A methionine near the C terminus of the DNA sulfur modification protein DndE lay at the heart of the modelled binding site, where all three CDR loops of a nanobody (VHH) converged.

Target sequence: MFSNIRTSLANKEIITSLTNKLNLGTENIISRIAFAYSVSSDKQLELKDIKDSKGKEYNAKVLFGEYTDYYIAIIALQYGIYAHDKDIGRYVKMHVDDGLELLNQEFQSNHNTTGFEFIASKMLI

Starting nanobody: QLQLVESGGGLVQAGGSMRLSCAASRNVVGFVMGWHRQAPGKQRELVAKIFGSSTYYADSVKGRFTISRDNTKNTVYLQMNSLKVEDTAVYYCAAQDILIWLSYWGQGTQVTVSS

Structure prediction before any mutation:
Amino acid sequence: MFSNIRTSLANKEIITSLTNKLNLGTENIISRIAFAYSVSSDKQLELKDIKDSKGKEYNAKVLFGEYTDYYIAIIALQYGIYAHDKDIGRYVKMHVDDGLELLNQEFQSNHNTTGFEFIASKMLI
Amino acid sequence: QLQLVESGGGLVQAGGSMRLSCAASRNVVGFVMGWHRQAPGKQRELVAKIFGSSTYYADSVKGRFTISRDNTKNTVYLQMNSLKVEDTAVYYCAAQDILIWLSYWGQGTQVTVSS
Repeated sequence: MFSNIRTSLANKEIITSLTNKLNLGTENIISRIAFAYSVSSDKQLELKDIKDSKGKEYNAKVLFGEYTDYYIAIIALQYGIYAHDKDIGRYVKMHVDDGLELLNQEFQSNHNTTGFEFIASKMLI
Repeated sequence: QLQLVESGGGLVQAGGSMRLSCAASRNVVGFVMGWHRQAPGKQRELVAKIFGSSTYYADSVKGRFTISRDNTKNTVYLQMNSLKVEDTAVYYCAAQDILIWLSYWGQGTQVTVSS
């Protein structure tokens, strides 16, 4: 569907920091969680606000693994576009960037909880 | 895939107690587990959720309901005490994997509280 995306430059350091602090897996796992958190907030991101692409690069399989079709379908539904739309990757990138920034800001107030507990507290279920 | 099967619902008098069970088809240690309910004509609402030792309760049930889990049986429980007519609803078990954020739902069990 989409080939590659790159985070903003600012998020390159955020990815490394969150990966170390949350202890939930590799950087691609952290970016995947960030994407899911951003999408779960039910907010619409606007393409005109897309940030730079000078950060960490992911292809679809690295970012989403075996669930690639599921995550693409969520974006397609949310934005009313086809799964092969050229903008799928742009929305994926935007939600990765948004999620990383949100988790970074919110984790700074996190005291005495594990990375598992922190992420679970953000899930809307 | 993960399948969730609720049990334990039925008819109970106001002031009574009831325990719901949710059997998962596999290990759910890495999941946030929860109970939701939907009364006739109302939107489904979160009742309680559990992850590790952390729990959350809706204000309407706090102090009366207790969520717990038994990981050896892949089962989540909702102990409901001091039941009110307002607690009448279909109760759904839900699970969400913390790493992939894919949600799973049971088919629900009816709880009816009579005065």

That methionine was target M123; numbering runs sequentially along each chain and follows no antibody scheme. Every structure and effect reported here was computed, and none was measured. Each variant was built from and compared with the working design, the best one so far.

## Design 1: L99Y

L99Y replaced a CDR3 leucine that only grazed target L24, R32 and I33. The change merited attention because it greatly improved predicted binding, and it entered the working design. The tyrosine packed against target L24, I29 and I33 and hydrogen-bonded to the L24 backbone, suggesting that its ring covered a nonpolar patch while anchored by a polar bond. Binder F51 also gained contact with target S121, and binder S53 formed hydrogen bonds to target E117.

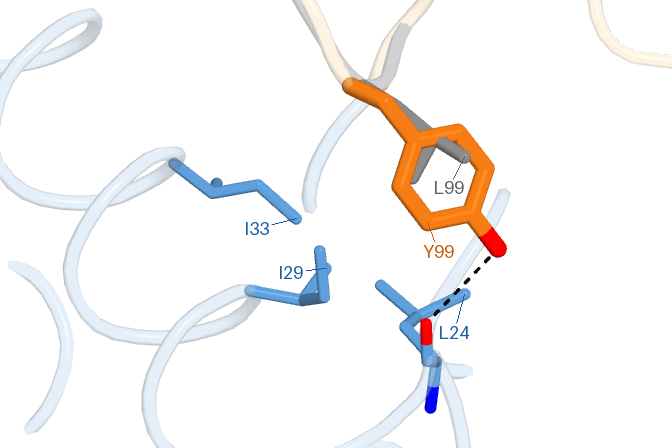
L99Y, with the old side chain in gray, the new one in orange and target L24, I29 and I33 in blue. Throughout, dashed lines are the polar contacts of just the one model drawn; the description keeps to bonds found in a majority of the models.

## Design 2: G52R

G52R altered a CDR2 glycine in faint contact with target F116 and E117. The variant showed poorer predicted binding and was dropped. Arginine lay against F116 but formed no salt bridge with E117. Its bulk may have displaced its neighbours, since binder F51 lost target S121 and binder S53 lost target E117.

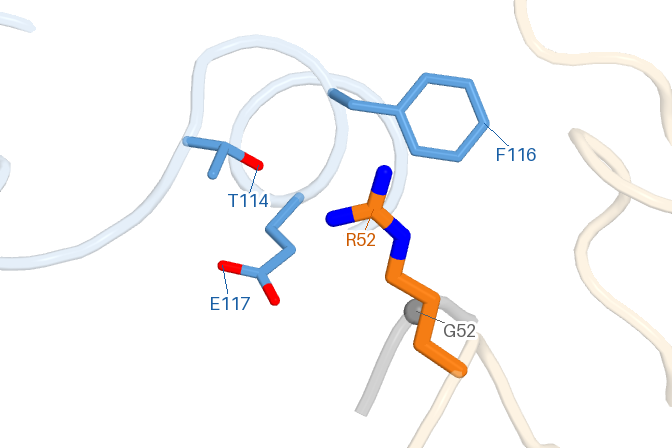
G52R beside target T114, F116 and E117.

## Design 3: Q96I+D97M

Q96I+D97M changed a CDR3 glutamine resting on target M123 and I125 and an aspartate that brushed M123. Predicted engagement waned sharply, and the working design stood. The binder could not be placed reliably, so contacts offered no explanation, and neither change could be blamed alone.

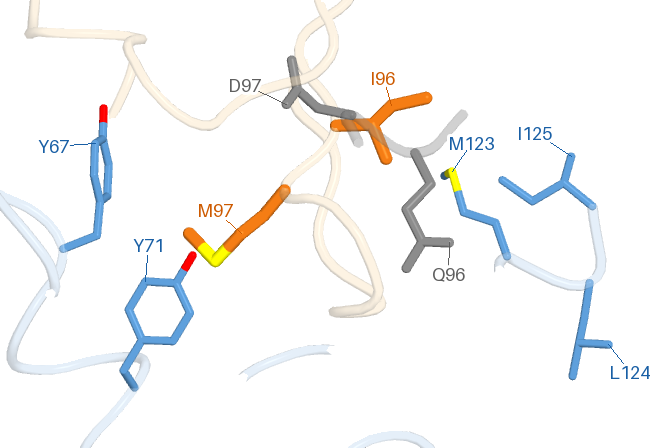
Q96I+D97M with target Y67, Y71, M123, L124 and I125.

## Design 4: V29G+I100V

V29G+I100V shortened two side chains. In CDR1, V29 had skimmed target F116; in CDR3, I100 had packed against target Y67 and bonded through its backbone to target Y71. Predicted affinity came out about even with the working design, which was retained. Both positions kept their contacts, suggesting that the removed atoms contributed little.

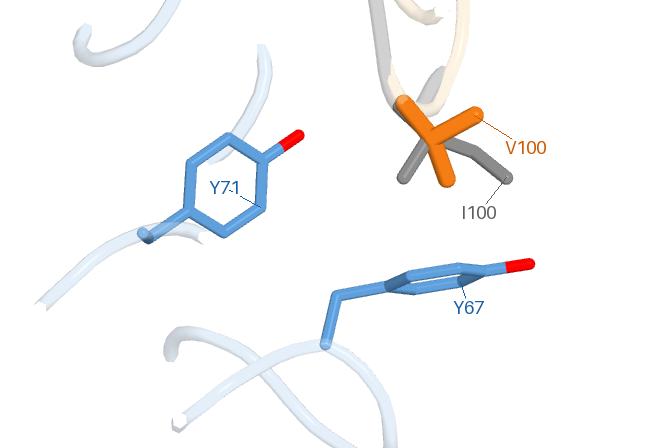
I100V beside target Y67 and Y71.

## Design 5: Y99P

Y99P removed the tyrosine that contacted target L24, I29 and I33. Relative to the working design, predicted affinity was greatly lowered, and the change was discarded. No dependable pose emerged. Proline lacks the reach and hydroxyl of tyrosine, and its constrained backbone may also have distorted CDR3.

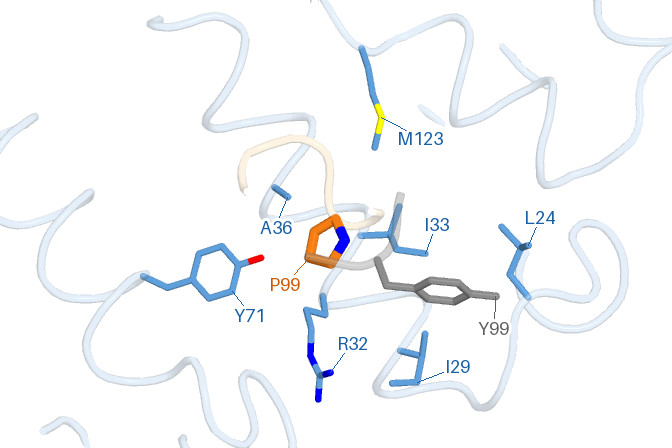
Y99P laid onto the earlier design's pose, with target L24, I29, R32, I33, A36, Y71 and M123.

## Design 6: W101I

W101I replaced a CDR3 tryptophan seated among target A36, Y37, S40, I119, K122 and M123. The change merited attention because it severely impaired predicted binding, and it was not kept. Isoleucine retained only A36 and M123, probably being too small to span the pocket. CDR2 contacts with target E117 and S121 also disappeared, although binder Q96 gained a hydrogen bond to the target L124 backbone.

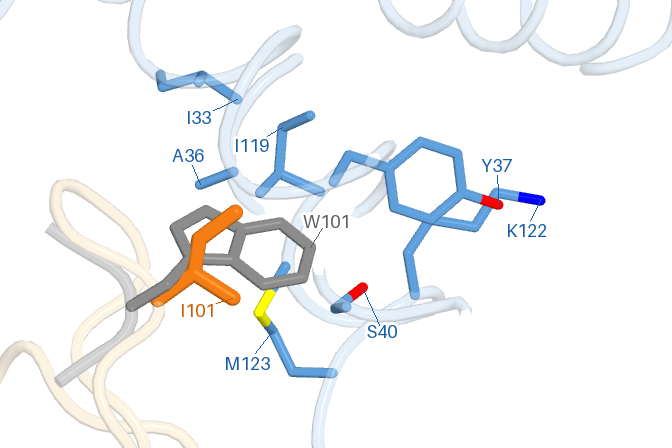
W101I among target I33, A36, Y37, S40, I119, K122 and M123.

## Design 7: Y99I

Y99I put a branched aliphatic residue in place of the ring lying on target L24, I29 and I33. The variant showed much poorer predicted binding, so tyrosine stayed. Isoleucine made a backbone hydrogen bond to target Y71 but lost that patch, while CDR2 lost contacts with target E117 and S121. As with the starting leucine, hydrophobicity alone appeared insufficient.

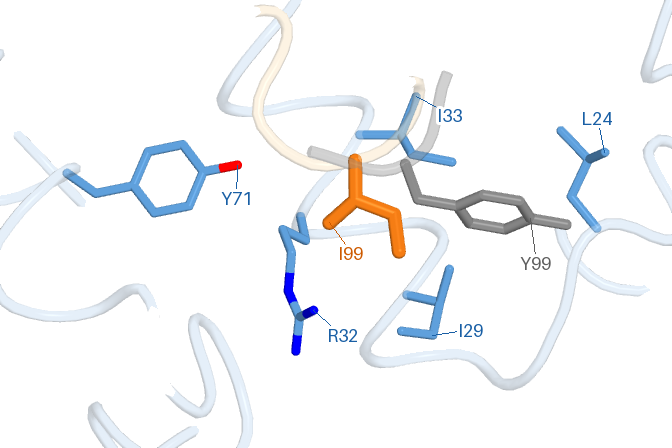
Y99I with target L24, I29, R32, I33 and Y71.

## Design 8: A95F

A95F enlarged an alanine at the CDR3 base that scarcely reached target I125. Predicted engagement persisted essentially unchanged, and alanine was retained. The phenylalanine found no stable target contact, so its ring probably lay outside the interface. Packing of binder A94 on target I125 and binder I98 on target I119 was lost without evident cost.

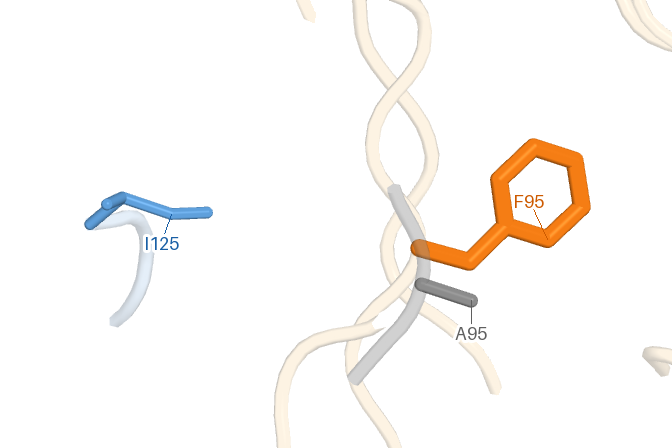
A95F with target I125.

## Design 9: Y99S

Y99S exchanged the tyrosine on target L24, I29 and I33 for a small polar residue. Predicted affinity came out far behind that of the working design, which stood. The model gave no trustworthy placement. A hydroxyl on a short side chain apparently could not substitute for one carried on an aromatic ring.

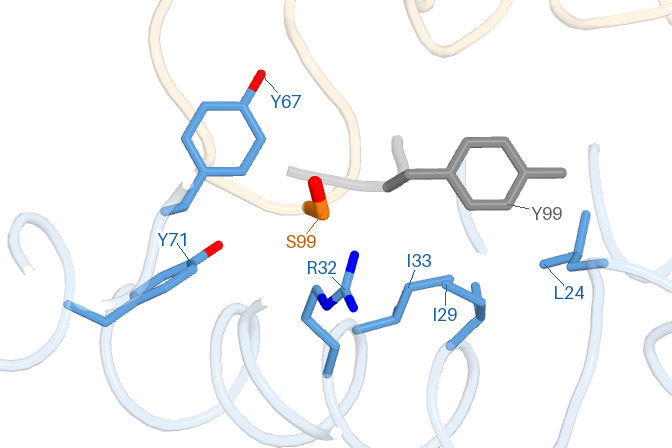
Y99S with target L24, I29, R32, I33, Y67 and Y71.

## Design 10: W101L

W101L substituted leucine for the tryptophan bridging target A36, Y37 and S40 to target I119, K122 and M123. Predicted affinity was greatly lowered, and tryptophan stayed. Leucine kept A36 but otherwise met target V39, Y70, Y71 and I74. Neighbouring contacts rearranged, with binder Y99 losing its packing on target L24 and binder L102 losing target Y67. The large indole may therefore have both filled the pocket and positioned the loop.

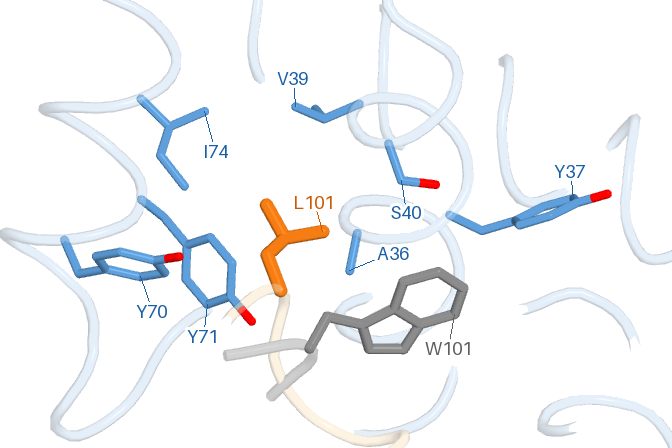
W101L among target A36, Y37, V39, S40, Y70, Y71 and I74.

## Design 11: L102I+S103P

L102I+S103P altered a CDR3 leucine lying against target Y67 and Y70 and a serine with no consistent target contact. The pair merited attention because it improved predicted binding, and both changes entered the working design. Isoleucine kept both tyrosine contacts, while proline just reached Y70. Proline may have stiffened the loop, or isoleucine may have fitted better, but their effects were not separated.

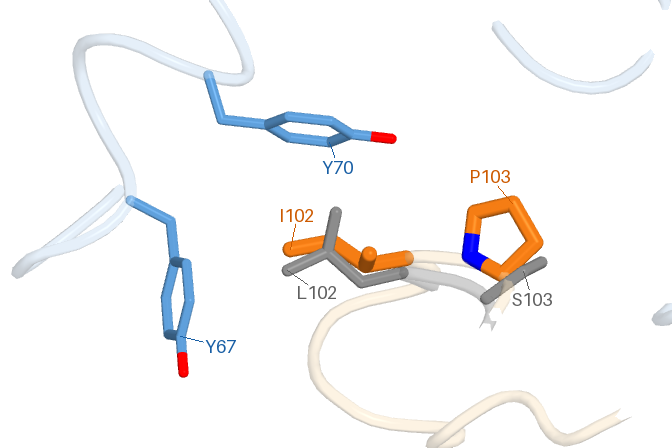
L102I+S103P beside target Y67 and Y70.

## Design 12: W101I

W101I, now made in the updated working design, again removed the indole from target A36, Y37, S40, I119, K122 and M123. The variant showed much poorer predicted binding and was dropped. This time no reliable pose was found, suggesting that the nearby changes had not relieved the dependence on tryptophan.

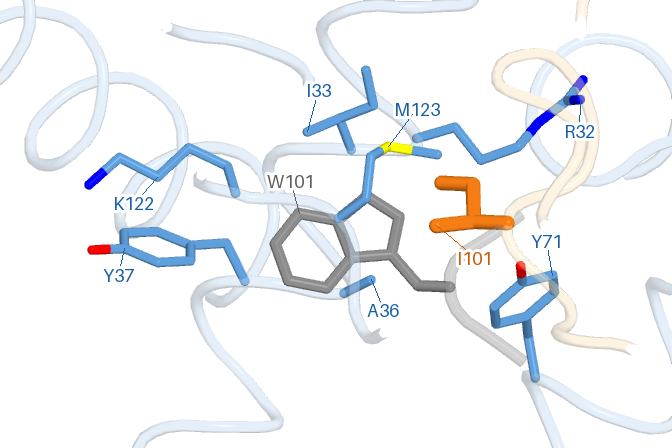
W101I with target R32, I33, A36, Y37, Y71, K122 and M123.

## Design 13: V32F

V32F enlarged a CDR1 valine resting on target A120 and M123. Predicted engagement waned, and valine stayed. Phenylalanine additionally reached target F116, but the pose shifted. Binder K49 traded its backbone partner from target M123 to A120, binder F51 lost target A120 and S121, and binder R26 gained a salt bridge with target E66. The ring probably needed more room than the original pose allowed.

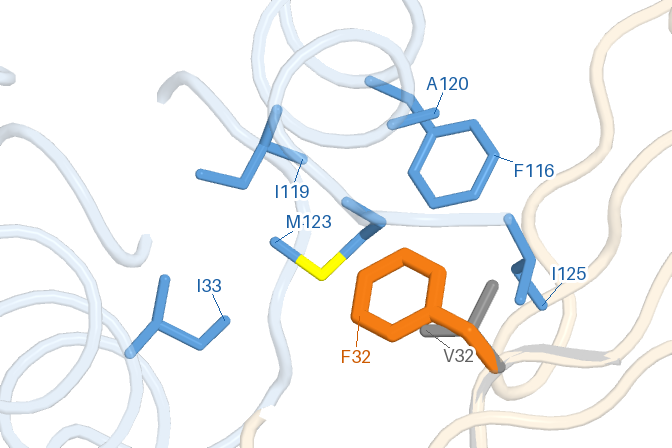
V32F, with the old binder laid onto the new pose, among target I33, F116, I119, A120, M123 and I125.

## Design 14: V32I

V32I added a single carbon to the same valine on target A120 and M123. Predicted affinity came out behind that of the working design, which was retained. The contacts were unchanged and did not explain the loss, although a tight space would fit both substitutions at this position.

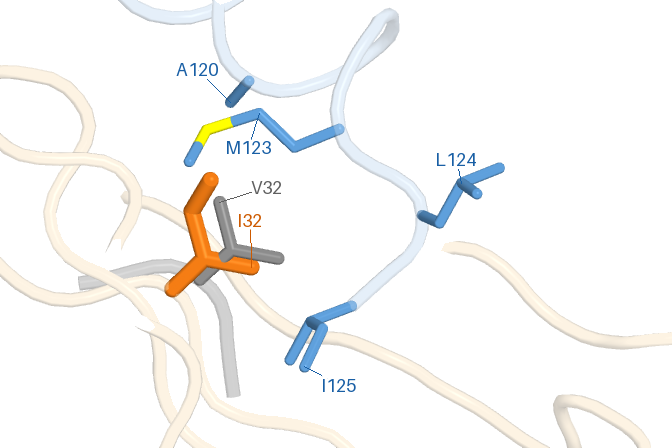
V32I beside target A120, M123, L124 and I125.

## Design 15: F51Y

F51Y added a hydroxyl to the CDR2 ring covering target F116, A120 and S121. Predicted affinity was neither clearly raised nor lowered, and phenylalanine was kept. Tyrosine preserved those contacts, and binder H36 gained packing on target I125. The shared ring seemed to do the work, since the hydroxyl found no hydrogen bond to the target.

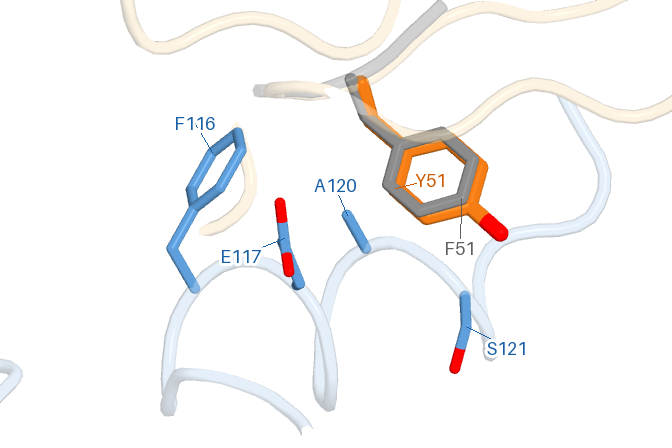
F51Y beside target F116, E117, A120 and S121.

## Design 16: Q96A

Q96A trimmed a CDR3 glutamine that now rested on target M123. The change merited attention because it improved predicted binding, and it joined the working design. Alanine and binder H36 both packed against target I125, and binder K49 gained a hydrogen bond to the target A120 backbone. Binder F51 and Y99 lost target S121 and I33, respectively. A small side chain may have let the target's C terminus settle closer, consistent with the poor result for the pair containing Q96I.

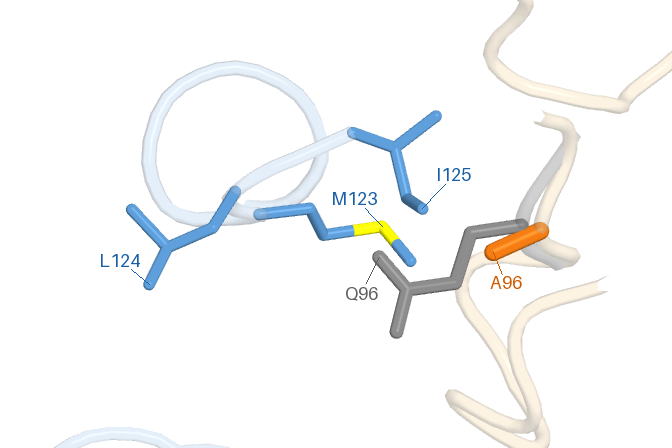
Q96A beside target M123, L124 and I125.

## Design 17: A95L+I102L

A95L+I102L changed an alanine grazing target I125 and an isoleucine lying on target Y67 and Y70. The variant showed essentially unchanged predicted binding and was not adopted. Binder L95 remained marginal, and binder L102 kept only Y70. Contacts with target I33, E117 and S121 returned elsewhere, possibly offsetting the loss of Y67.

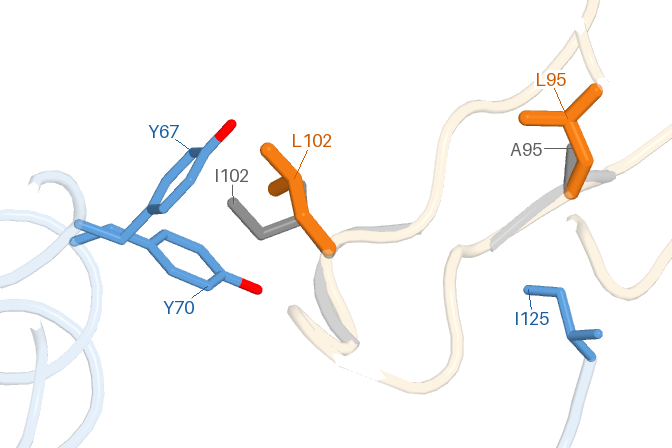
A95L+I102L with target Y67, Y70 and I125.

## Design 18: I100G+W101I

I100G+W101I replaced the isoleucine contacting target Y67 and Y71 and the tryptophan in the pocket around target Y37 and M123. Predicted engagement waned steeply, and the working design stood. The binder had no credible placement. W101I alone had been very damaging in earlier backgrounds and could account for this, leaving the effect of glycine unknown.

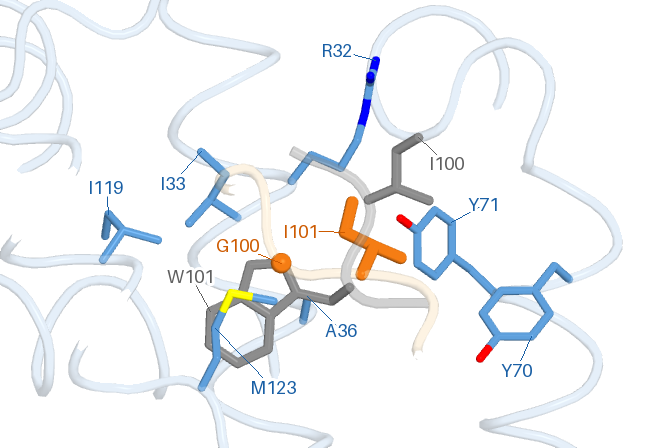
I100G+W101I laid onto the earlier design's pose, with target R32, I33, A36, Y70, Y71, I119 and M123.

## The final design and what the target favored

The best design of the series carried Q96A+L99Y+L102I+S103P. Its predicted binding was far better than that of the start, and its interface was modelled with confidence.

Final sequence: QLQLVESGGGLVQAGGSMRLSCAASRNVVGFVMGWHRQAPGKQRELVAKIFGSSTYYADSVKGRFTISRDNTKNTVYLQMNSLKVEDTAVYYCAAADIYIWIPYWGQGTQVTVSS

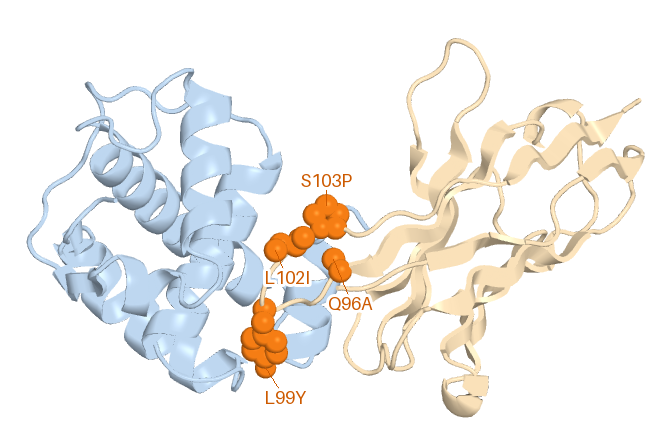
The final complex, with the target in pale blue, the binder in pale orange and side chains that differ from the start as orange spheres.

The predictions favored a largely hydrophobic interface carried by two CDR3 aromatics. Binder position 101 called for tryptophan, spanning the pocket from target A36 and Y37 to I119 and M123. Position 99 called for tyrosine, covering target L24 and I29 and bonding to the L24 backbone. Beside them, aliphatic residues at binder positions 100 and 102 suited target Y67 and Y70.

Along the target's C-terminal stretch, the models favored compact side chains, with valine at binder position 32 and alanine at 96. Either phenylalanine or tyrosine served at binder position 51, while binder K49, which was never varied, supplied hydrogen bonds to the target backbone. Extra bulk at binder position 95 brought no predicted benefit. The predictions argued against smaller, nonaromatic residues at 99 or 101, larger ones at 32, and arginine in place of glycine at 52.